# Mutational series of a minibinder against Listeria FliJ

The target is the flagellar protein FliJ from Listeria. Its binding site runs along two helical stretches and part of the intervening loop, forming a hydrophobic strip bordered by polar and charged side chains.

Target sequence: MTEESRRIRRKQEEEEAVFLREKQGLMNQGEALYQQKIETIRALDDLADRTRYYLQDFVADRSDLNQAFHMIGSASDEVTMVYRKEEDALTYKIEELEKKHRKKQAEYEQELLDTRGEQ

Starting minibinder, 73 residues: SNKEVVREFRDIVERTIEELKKAGASKSVKAQYWLQFLALFLALVASGKLTIRSLYVLPEILLEALDLLFGEQ

Predicted structure:
């Protein structure tokens, strides 16, 4: 193993370490995003349950209560769509990071082969 | 900004609840104003201008408002 081959392998190992750290950061962001989504949906579900509990006995017009449930359901749908969009963007970032990593690793492997071929 | 939107929403809700309590408003009147809070919340969500962090906070304000209007406090 030449000094040049050892230097190339060190760079390859450094790139791997950076990749793994960056990927873990994006995955941590995904977990935080998921927890926020779940907490928000639970709050909206709780809101619907408490609306029924407090208002069902003295709202004379049932259409007002049904309107409340439709509004809460519409908000839940909008929230779900917003979080899904952000989840998809994060997935795309992870996929791009993985693609870049594979390309850099292939380049280092070719450099190692080229170094060996000169001998 | 989104912090200002959340603050303004909270201020509207809290001020309205204080006025309803001072007026001795009926539960039917309180229900009508609570439906207006819901409509405002839905309009803010549908505007597309709220961050995910603001979407997380607004339902909690509404839950608190519901308990203040109709709860045993």
């Amino acid at each position: 193993m030449t000094e040049e081959s050892r230097r190339i392998r060190r760079k390859q190992e450094e790139e791997e370490a950076v990749f793994l750290r960056e990927k873990q950061g994006l995955m941590n962001q995904g977990e935080a995003l998921y927890q926020q989504k779940i907490e928000t949906i639970r709050a909206l579900d709780d809101l619907a349950d408490r609306t029924r509990y407090y208002l069902q006995d003295f709202v004379a017009d049932r259409s007002d209560l049904n309107q409340a449930f439709h509004m809460i359901g519409s908000a839940s749908d909008e929230v779900t769509m917003v979080y899904r969009k952000e989840e998809d963007a994060l997935t795309y970032k992870i996929e791009e990071l993985e693609k870049k990593h594979r390309k850099k690793q292939a380049e280092y492997e070719q450099e190692l082969l080229d170094t060996r071929g000169e001998q | 900004s989104n912090k200002e939107v959340v603050r303004e929403f909270r201020d509207i809700v809290e001020r309205t609840i204080e006025e309803l309590k001072k007026a001795g408003a009926s539960k039917s009147v309180k229900a009508q104003y609570w439906l207006q809070f819901l409509a405002l919340f839905l309009a803010l969500v549908a505007s597309g201008k709220l961050t995910i962090r603001s979407l997380y906070v607004l339902p909690e304000i509404l839950l608190e408002a519901l308990d203040l209007l109709f709860g045993e406090q």

Binder helix 2 lies mainly against the target stretch from Asp64 to Glu78. Helix 3 follows the target from Leu33 to Phe58 and also reaches Val82, Tyr83 and Glu86. Each mutant is made from, and compared with, the best design so far, termed the incumbent. All structures, and all gains, losses and ties in binding, are computed rather than measured.

## 1. L38Y

If L38Y is applied to the binder, binding is predicted to go down. Leu38, on helix 2, sits against target Ala68, Met71 and Ile72. The mutant cannot be placed reliably on the target, so its contacts are unknown, but a bulky ring with a polar hydroxyl plausibly fits this nonpolar patch less well. The starting design remains the incumbent.

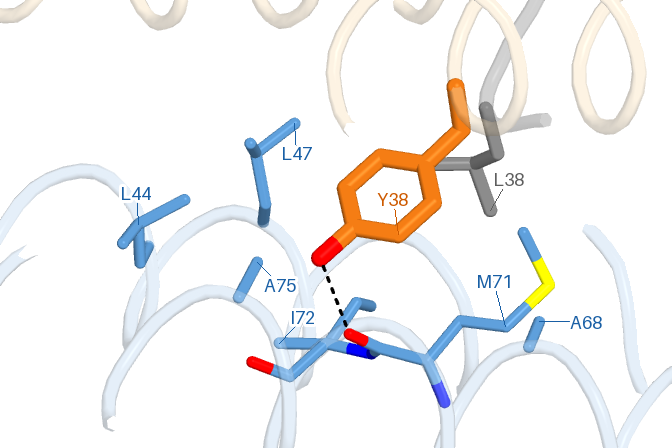
L38Y, with the old side chain in gray, the new one in orange and target residues, including Ala68, Met71 and Ile72, in blue. Only one of the repeated predictions is pictured each time, with dashes for its possible hydrogen bonds; the text counts only contacts that most of the models share.

## 2. S28E

The model indicates that S28E strengthens the interface with the target. Serine and glutamate alike only graze target Phe58 from helix 2, so local contacts do not explain the gain. Glutamate favors helices more than serine does, which may contribute, and elsewhere binder Leu66 gains contact with target Thr51. S28E is carried forward.

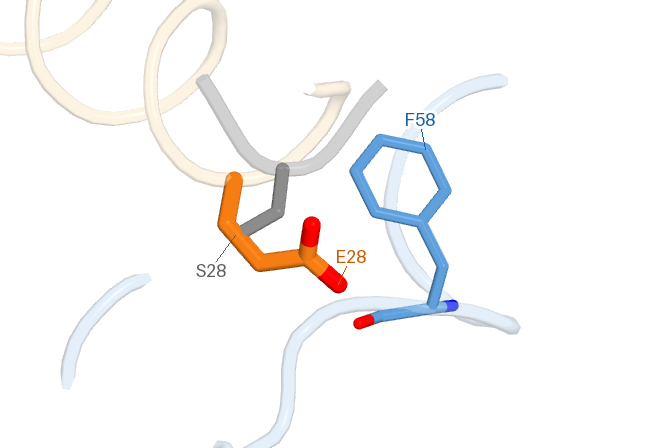
S28E, shown with target Phe58.

## 3. Y56H

Carrying Y56H, the binder is expected to bind like the incumbent. On helix 3, histidine keeps the tyrosine's contact with target Glu39 and adds a hydrogen bond to target Thr40. That bond may bring little net benefit because it replaces bonds to water. Tyr56 is retained.

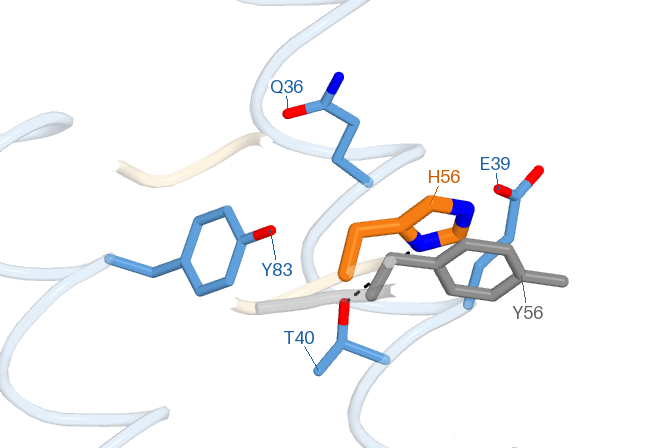
Y56H, shown with target Gln36, Glu39, Thr40 and Tyr83.

## 4. F41A

When F41A is introduced, predicted binding falls. Phe41 reaches from helix 2 to target Leu44 and Ala75, bridging the two helical stretches, whereas alanine holds no stable contact. Helix 3 picks up contacts with target Thr40, Ala43 and Val82, but these apparently cannot replace the hydrophobic surface of the ring. The incumbent is unchanged.

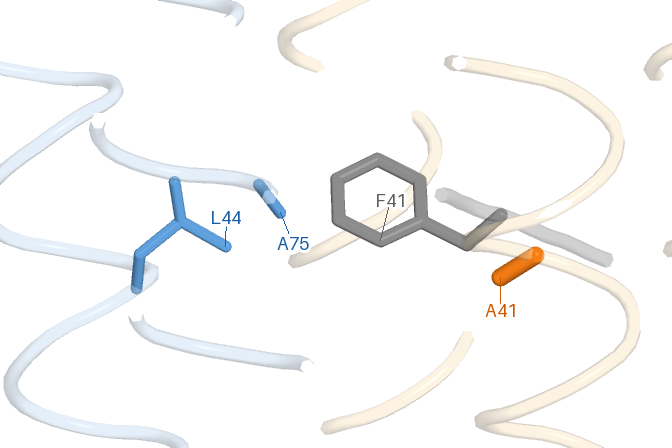
F41A, shown with target Leu44 and Ala75.

## 5. P59T

According to the model, P59T strengthens the interface. Pro59 contacts target Leu44, and threonine contacts both Leu44 and Ala43. Replacing proline also restores a backbone amide hydrogen within helix 3, which may let the helix seat better. Binder Ile52 gains target Val79 and Val82 and exchanges its packing against Glu86 for a backbone hydrogen bond. P59T joins S28E in the incumbent.

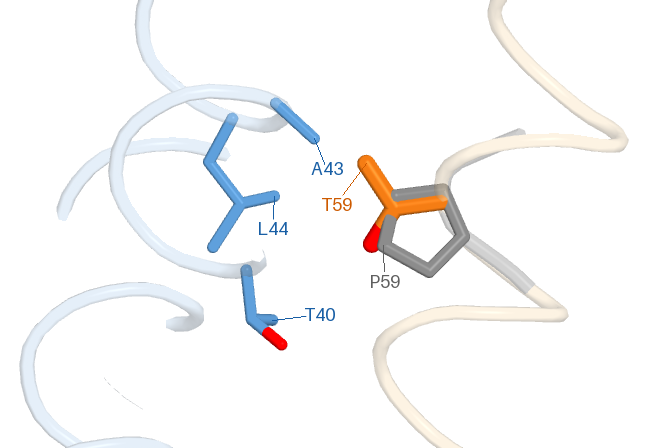
P59T, shown with target Thr40, Ala43 and Leu44.

## 6. L38F

With L38F, the binder is predicted to bind worse than the incumbent. Phenylalanine keeps target Met71 and Ile72 but trades Ala68 for Leu47. Nearby, binder Phe41 loses target Ala75 and binder Leu42 loses target Ser74. Since tyrosine is also unfavorable here, the likely problem is the bulk and shape of the ring, rather than polarity alone. Leu38 stays.

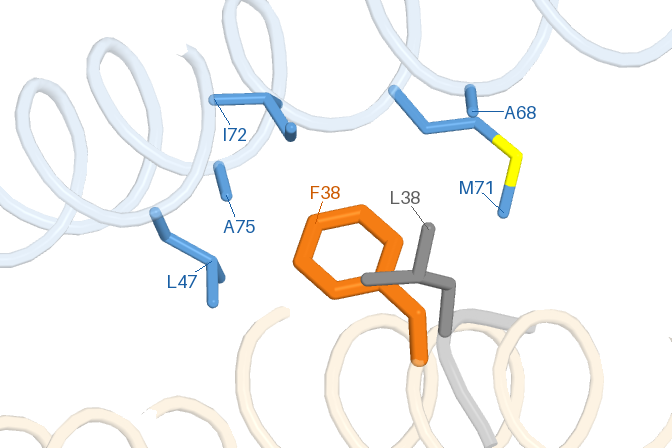
L38F, shown with target Leu47, Ala68, Met71, Ile72 and Ala75.

## 7. A39F and V45R

If A39F and V45R are applied together to helix 2, computed binding stays flat. Ala39 only brushes target Met71, while phenylalanine rests against Met71 and Gln67. Arg45 keeps the valine's contacts with target Ala75 and Glu78, adding a salt bridge to Glu78 and a hydrogen bond to Ser74.

These additions may be offset elsewhere, as binder Leu42 loses target Ser74 and Ala75, and binder Leu35 loses target Asp64. The individual effects are unresolved, and neither mutation is kept.

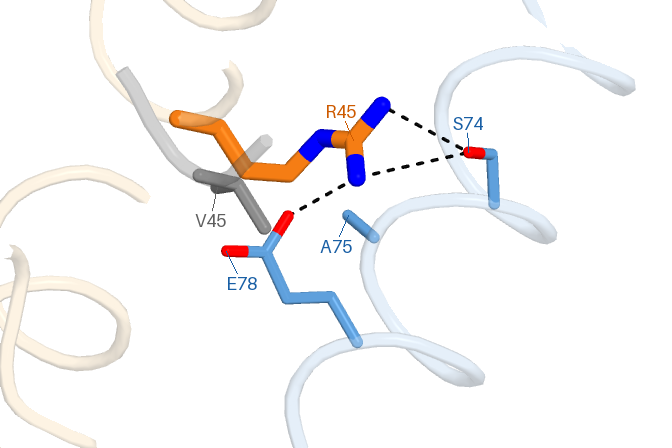
V45R, shown with target Ser74, Ala75 and Glu78.

## 8. L63R

The model suggests that L63R leaves interface strength intact. Leu63, on helix 3, contacts target Ala43, Asp46, Leu47 and Arg50. Arginine retains only Arg50, bringing two positive charges together, while binder Leu35 gains target Gln67. The contacts do not readily explain why this is tolerated. The mutation is not adopted.

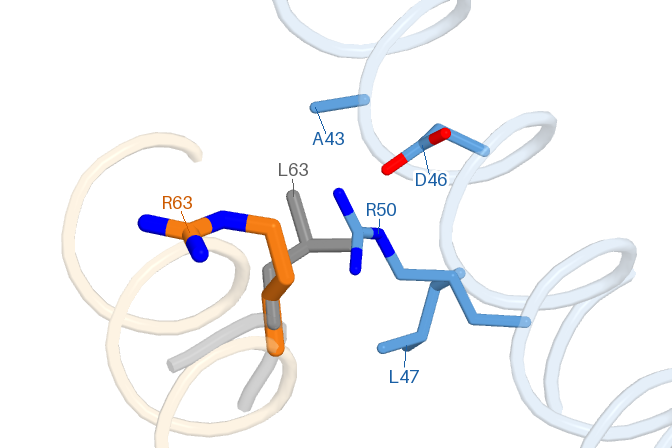
L63R, shown with target Ala43, Asp46, Leu47 and Arg50.

## 9. L55Y

Carrying L55Y, the binder is predicted to match the incumbent. This helix 3 side chain switches from target Val82 to Val79, plausibly an even exchange of hydrophobic partners. Binder Thr59 gains target Leu47, while binder Ile52 loses target Val79 and its backbone hydrogen bond to Glu86. The incumbent stands.

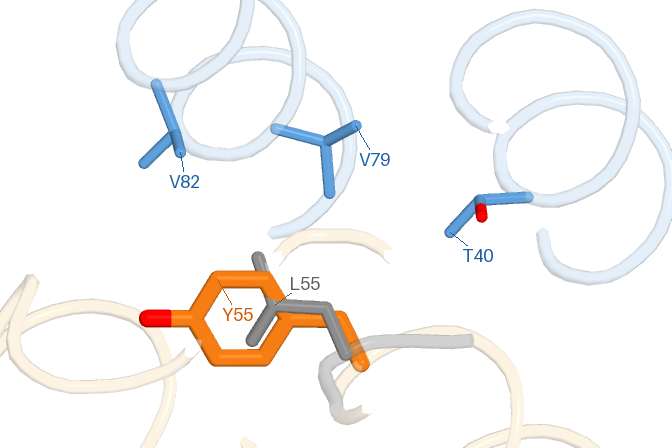
L55Y, shown with target Thr40, Val79 and Val82.

## 10. D67N

If D67N is applied, binding is expected to hold level. Asp67, on helix 3, forms a salt bridge with target Arg50 and a hydrogen bond to target Tyr54. Neutral asparagine keeps only the hydrogen bond, and binder Leu63 also loses Arg50. The salt bridge seems to add little, as is common for ion pairs accessible to water. Asp67 is retained.

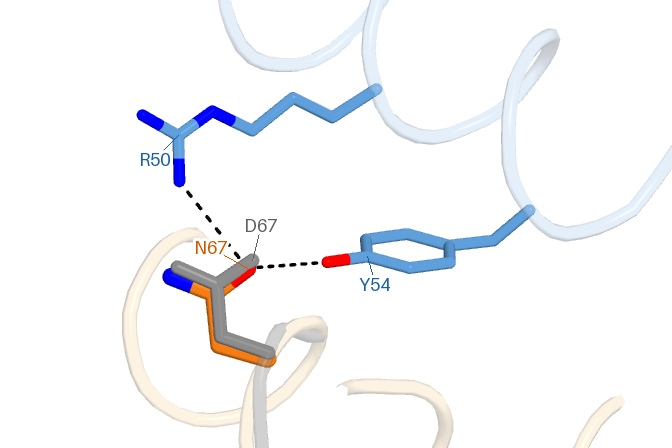
D67N, shown with target Arg50 and Tyr54.

## 11. T59F

In the model, T59F greatly weakens the interface. Phenylalanine keeps the threonine's contacts with target Ala43 and Leu44 and adds Leu47. However, binder Phe41, Ile52 and Leu62 lose target Ala75, Val82 and Leu47, respectively. Despite some new contacts elsewhere, the ring probably acts as a wedge where the helices need to approach closely. Thr59 stays.

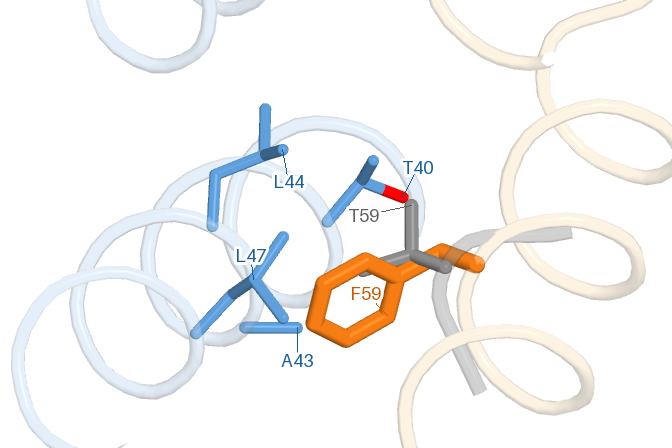
T59F, shown with target Thr40, Ala43, Leu44 and Leu47.

## 12. L55S

With L55S, the binder has about the same predicted affinity as the incumbent. Serine gives up the leucine's contact with target Val82 and only skims Thr40 and Val79, while binder Ala46 gains target Glu78. Tolerance of both serine and tyrosine suggests that this leucine contributes little. The mutation is set aside.

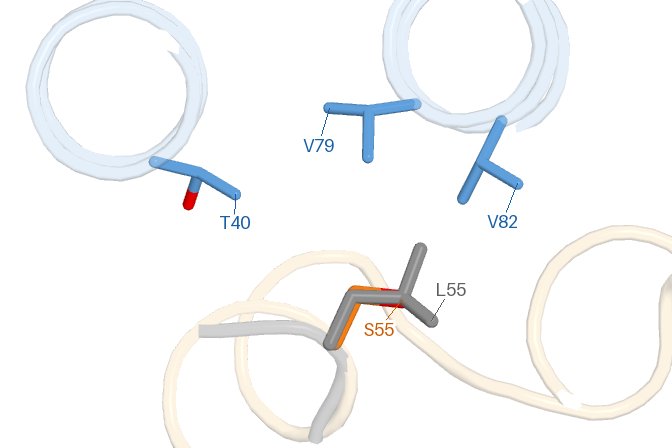
L55S, shown with target Thr40, Val79 and Val82.

## 13. D67L

When D67L is introduced, computed binding is essentially unchanged. Leucine forms neither the salt bridge to target Arg50 nor the hydrogen bond to Tyr54, which it scarcely reaches. Binder Leu63 again loses Arg50. Taken with D67N, this suggests that both polar interactions are dispensable. The incumbent is kept.

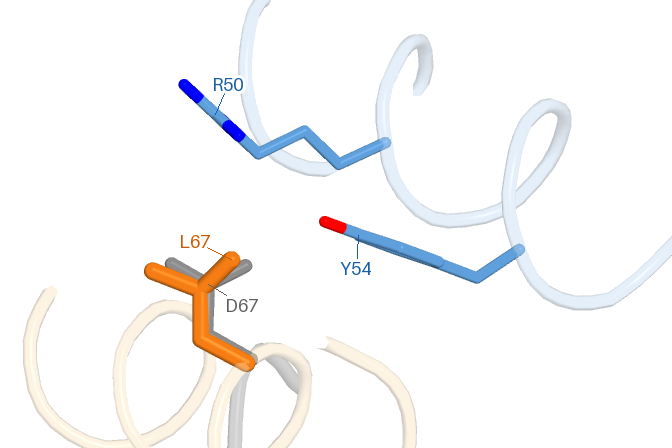
D67L, shown with target Arg50 and Tyr54.

## 14. L55I and L63Y

The model indicates that L55I and L63Y together strengthen the interface. At binder position 55, isoleucine contacts target Thr40 and Val79 in place of Val82. Tyr63 keeps target Asp46, Leu47 and Arg50 but releases Ala43. Binder Ile52 gains target Thr40 and loses its backbone hydrogen bond to Glu86.

Isoleucine's branching may fit its patch better, and tyrosine may suit a surface that mixes hydrophobic and charged groups. Neither mutation is tested alone, so the gain belongs to the pair, and both are carried forward.

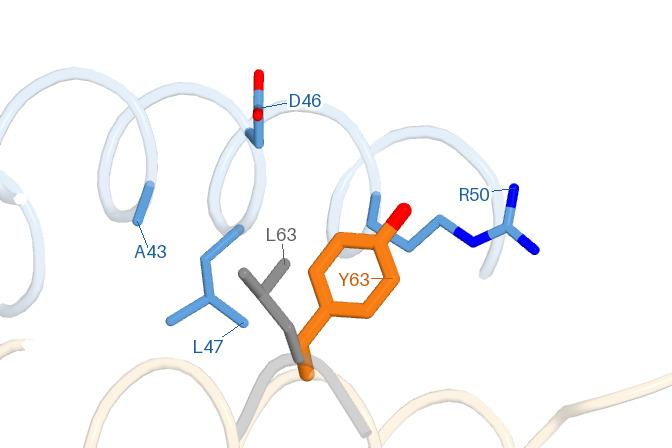
L63Y, shown with target Ala43, Asp46, Leu47 and Arg50.

## 15. T59M

Carrying T59M, the binder is expected to bind less well than the incumbent. Thr59 now contacts target Ala43, Leu44 and Leu47, and methionine loses Leu47. Although contacts form elsewhere, binder Ile52 and Ile55 lose target Thr40, and binder Leu66 loses target Thr51. As with phenylalanine, a larger side chain appears to disturb the seating of helix 3. Thr59 is retained.

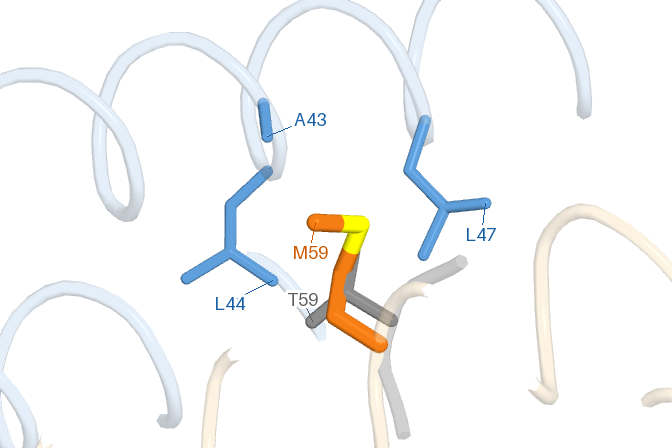
T59M, shown with target Ala43, Leu44 and Leu47.

## 16. W34A

If W34A is applied, predicted binding stays flat. Trp34, on helix 2, contacts target Leu47, whereas alanine meets target Leu55. Binder Glu28 gains target Phe58, and binder Leu35 gains target Leu55 and Val59. In exchange, binder Leu35 and Leu38 lose target Ala68, and binder Gln32 loses its hydrogen bond to target Asp64. This repacking may compensate for the missing ring. The mutation is not kept.

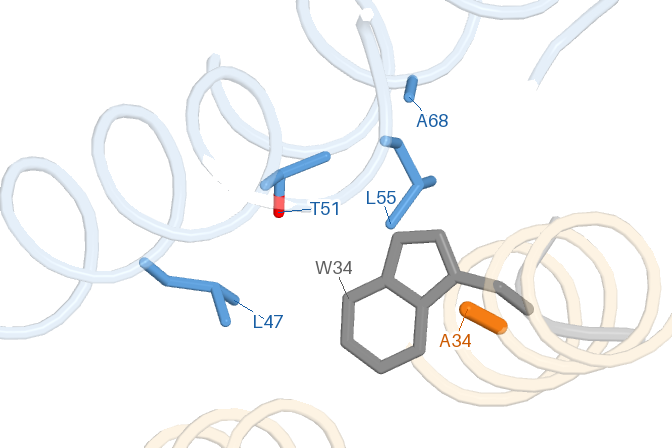
W34A, shown with target Leu47, Thr51, Leu55 and Ala68.

## 17. R53K

According to the model, R53K leaves the interface about as strong as before. Arginine and lysine both lie against target Gln36 from helix 3, consistent with one long, positively charged side chain standing in for another. Arg53 stays.

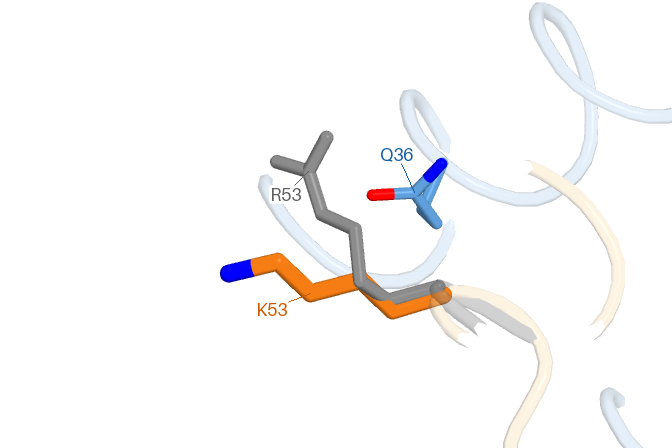
R53K, shown with target Gln36.

## 18. A46V

With A46V, the binder is predicted to bind like the incumbent. Alanine and valine each make only marginal contact with target Glu78, so this helix 2 position probably lies too far out for the extra bulk to matter. Ala46 is retained.

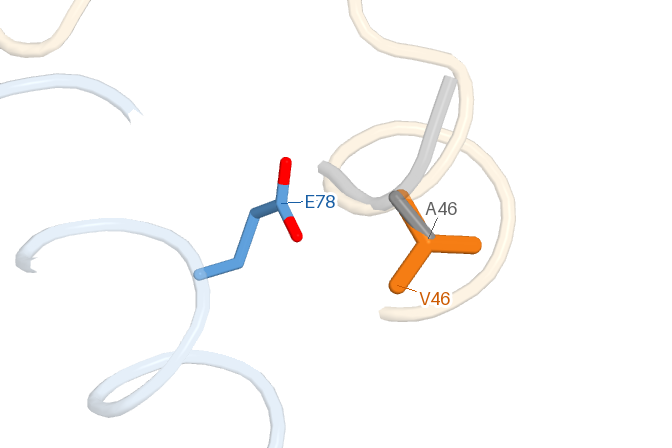
A46V, shown with target Glu78.

## 19. Y56E and Y63W

If Y56E and Y63W are applied together, binding is predicted to go down. Tyr56 contacts target Glu39, Thr40 and Ala43, whereas glutamate packs only against Thr40 and puts a negative charge near Glu39. Trp63 keeps target Asp46 and Leu47 and forms a hydrogen bond to the Ala43 backbone, but loses Arg50. Charge repulsion and lost packing are both plausible causes, and neither mutation can be singled out. The incumbent is unchanged.

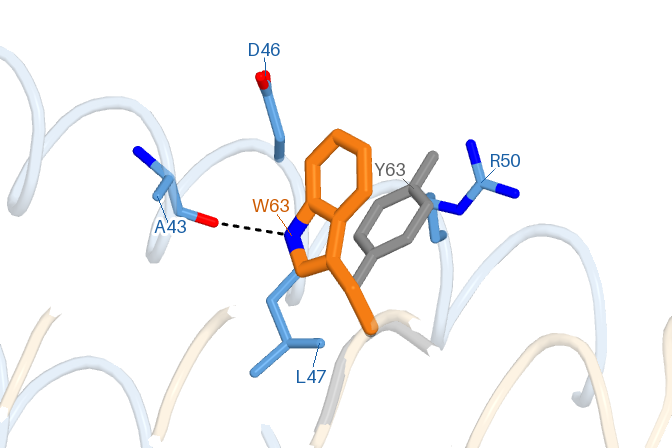
Y63W, shown with target Ala43, Asp46, Leu47 and Arg50.

## Final design and target preferences

The best design is mutant 14, which carries S28E, L55I, P59T and L63Y. Its interface is modelled with confidence, and its predicted binding is far better than that of the starting design.

Final sequence: SNKEVVREFRDIVERTIEELKKAGASKEVKAQYWLQFLALFLALVASGKLTIRSIYVLTEILYEALDLLFGEQ

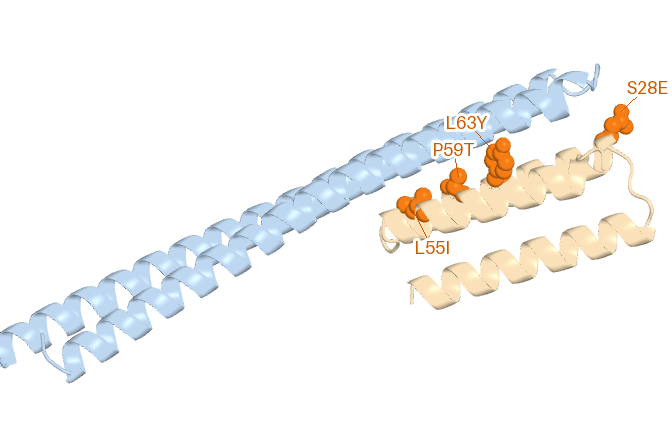
The final complex, with the target in pale blue, the binder in pale orange and side chains that differ from the start as orange spheres.

The predictions favor two binder helices that fit closely along the target's hydrophobic strip. The clearest preferences are for leucine at binder position 38 against target Ala68, Met71 and Ile72, a large hydrophobic residue such as phenylalanine at 41 spanning target Leu44 and Ala75, and a compact residue such as threonine at 59 against target Ala43, Leu44 and Leu47. Binder Glu28 and the Ile55 and Tyr63 pair are also favored, for less certain reasons. Binder Leu35, Leu42, Ile52, Leu62, Leu66 and Phe70 extend the hydrophobic face, although no mutant tests them.

The predictions disfavor aromatic rings at binder position 38, truncation at 41, proline or bulky side chains at 59, and Glu56 combined with Trp63. The substitutions tried at 34, 46, 53 and 67, and at 39 and 45 together, make little difference. Overall, predicted binding appears to depend more on side-chain size and shape at the center of the interface than on salt bridges or hydrogen bonds at its edges.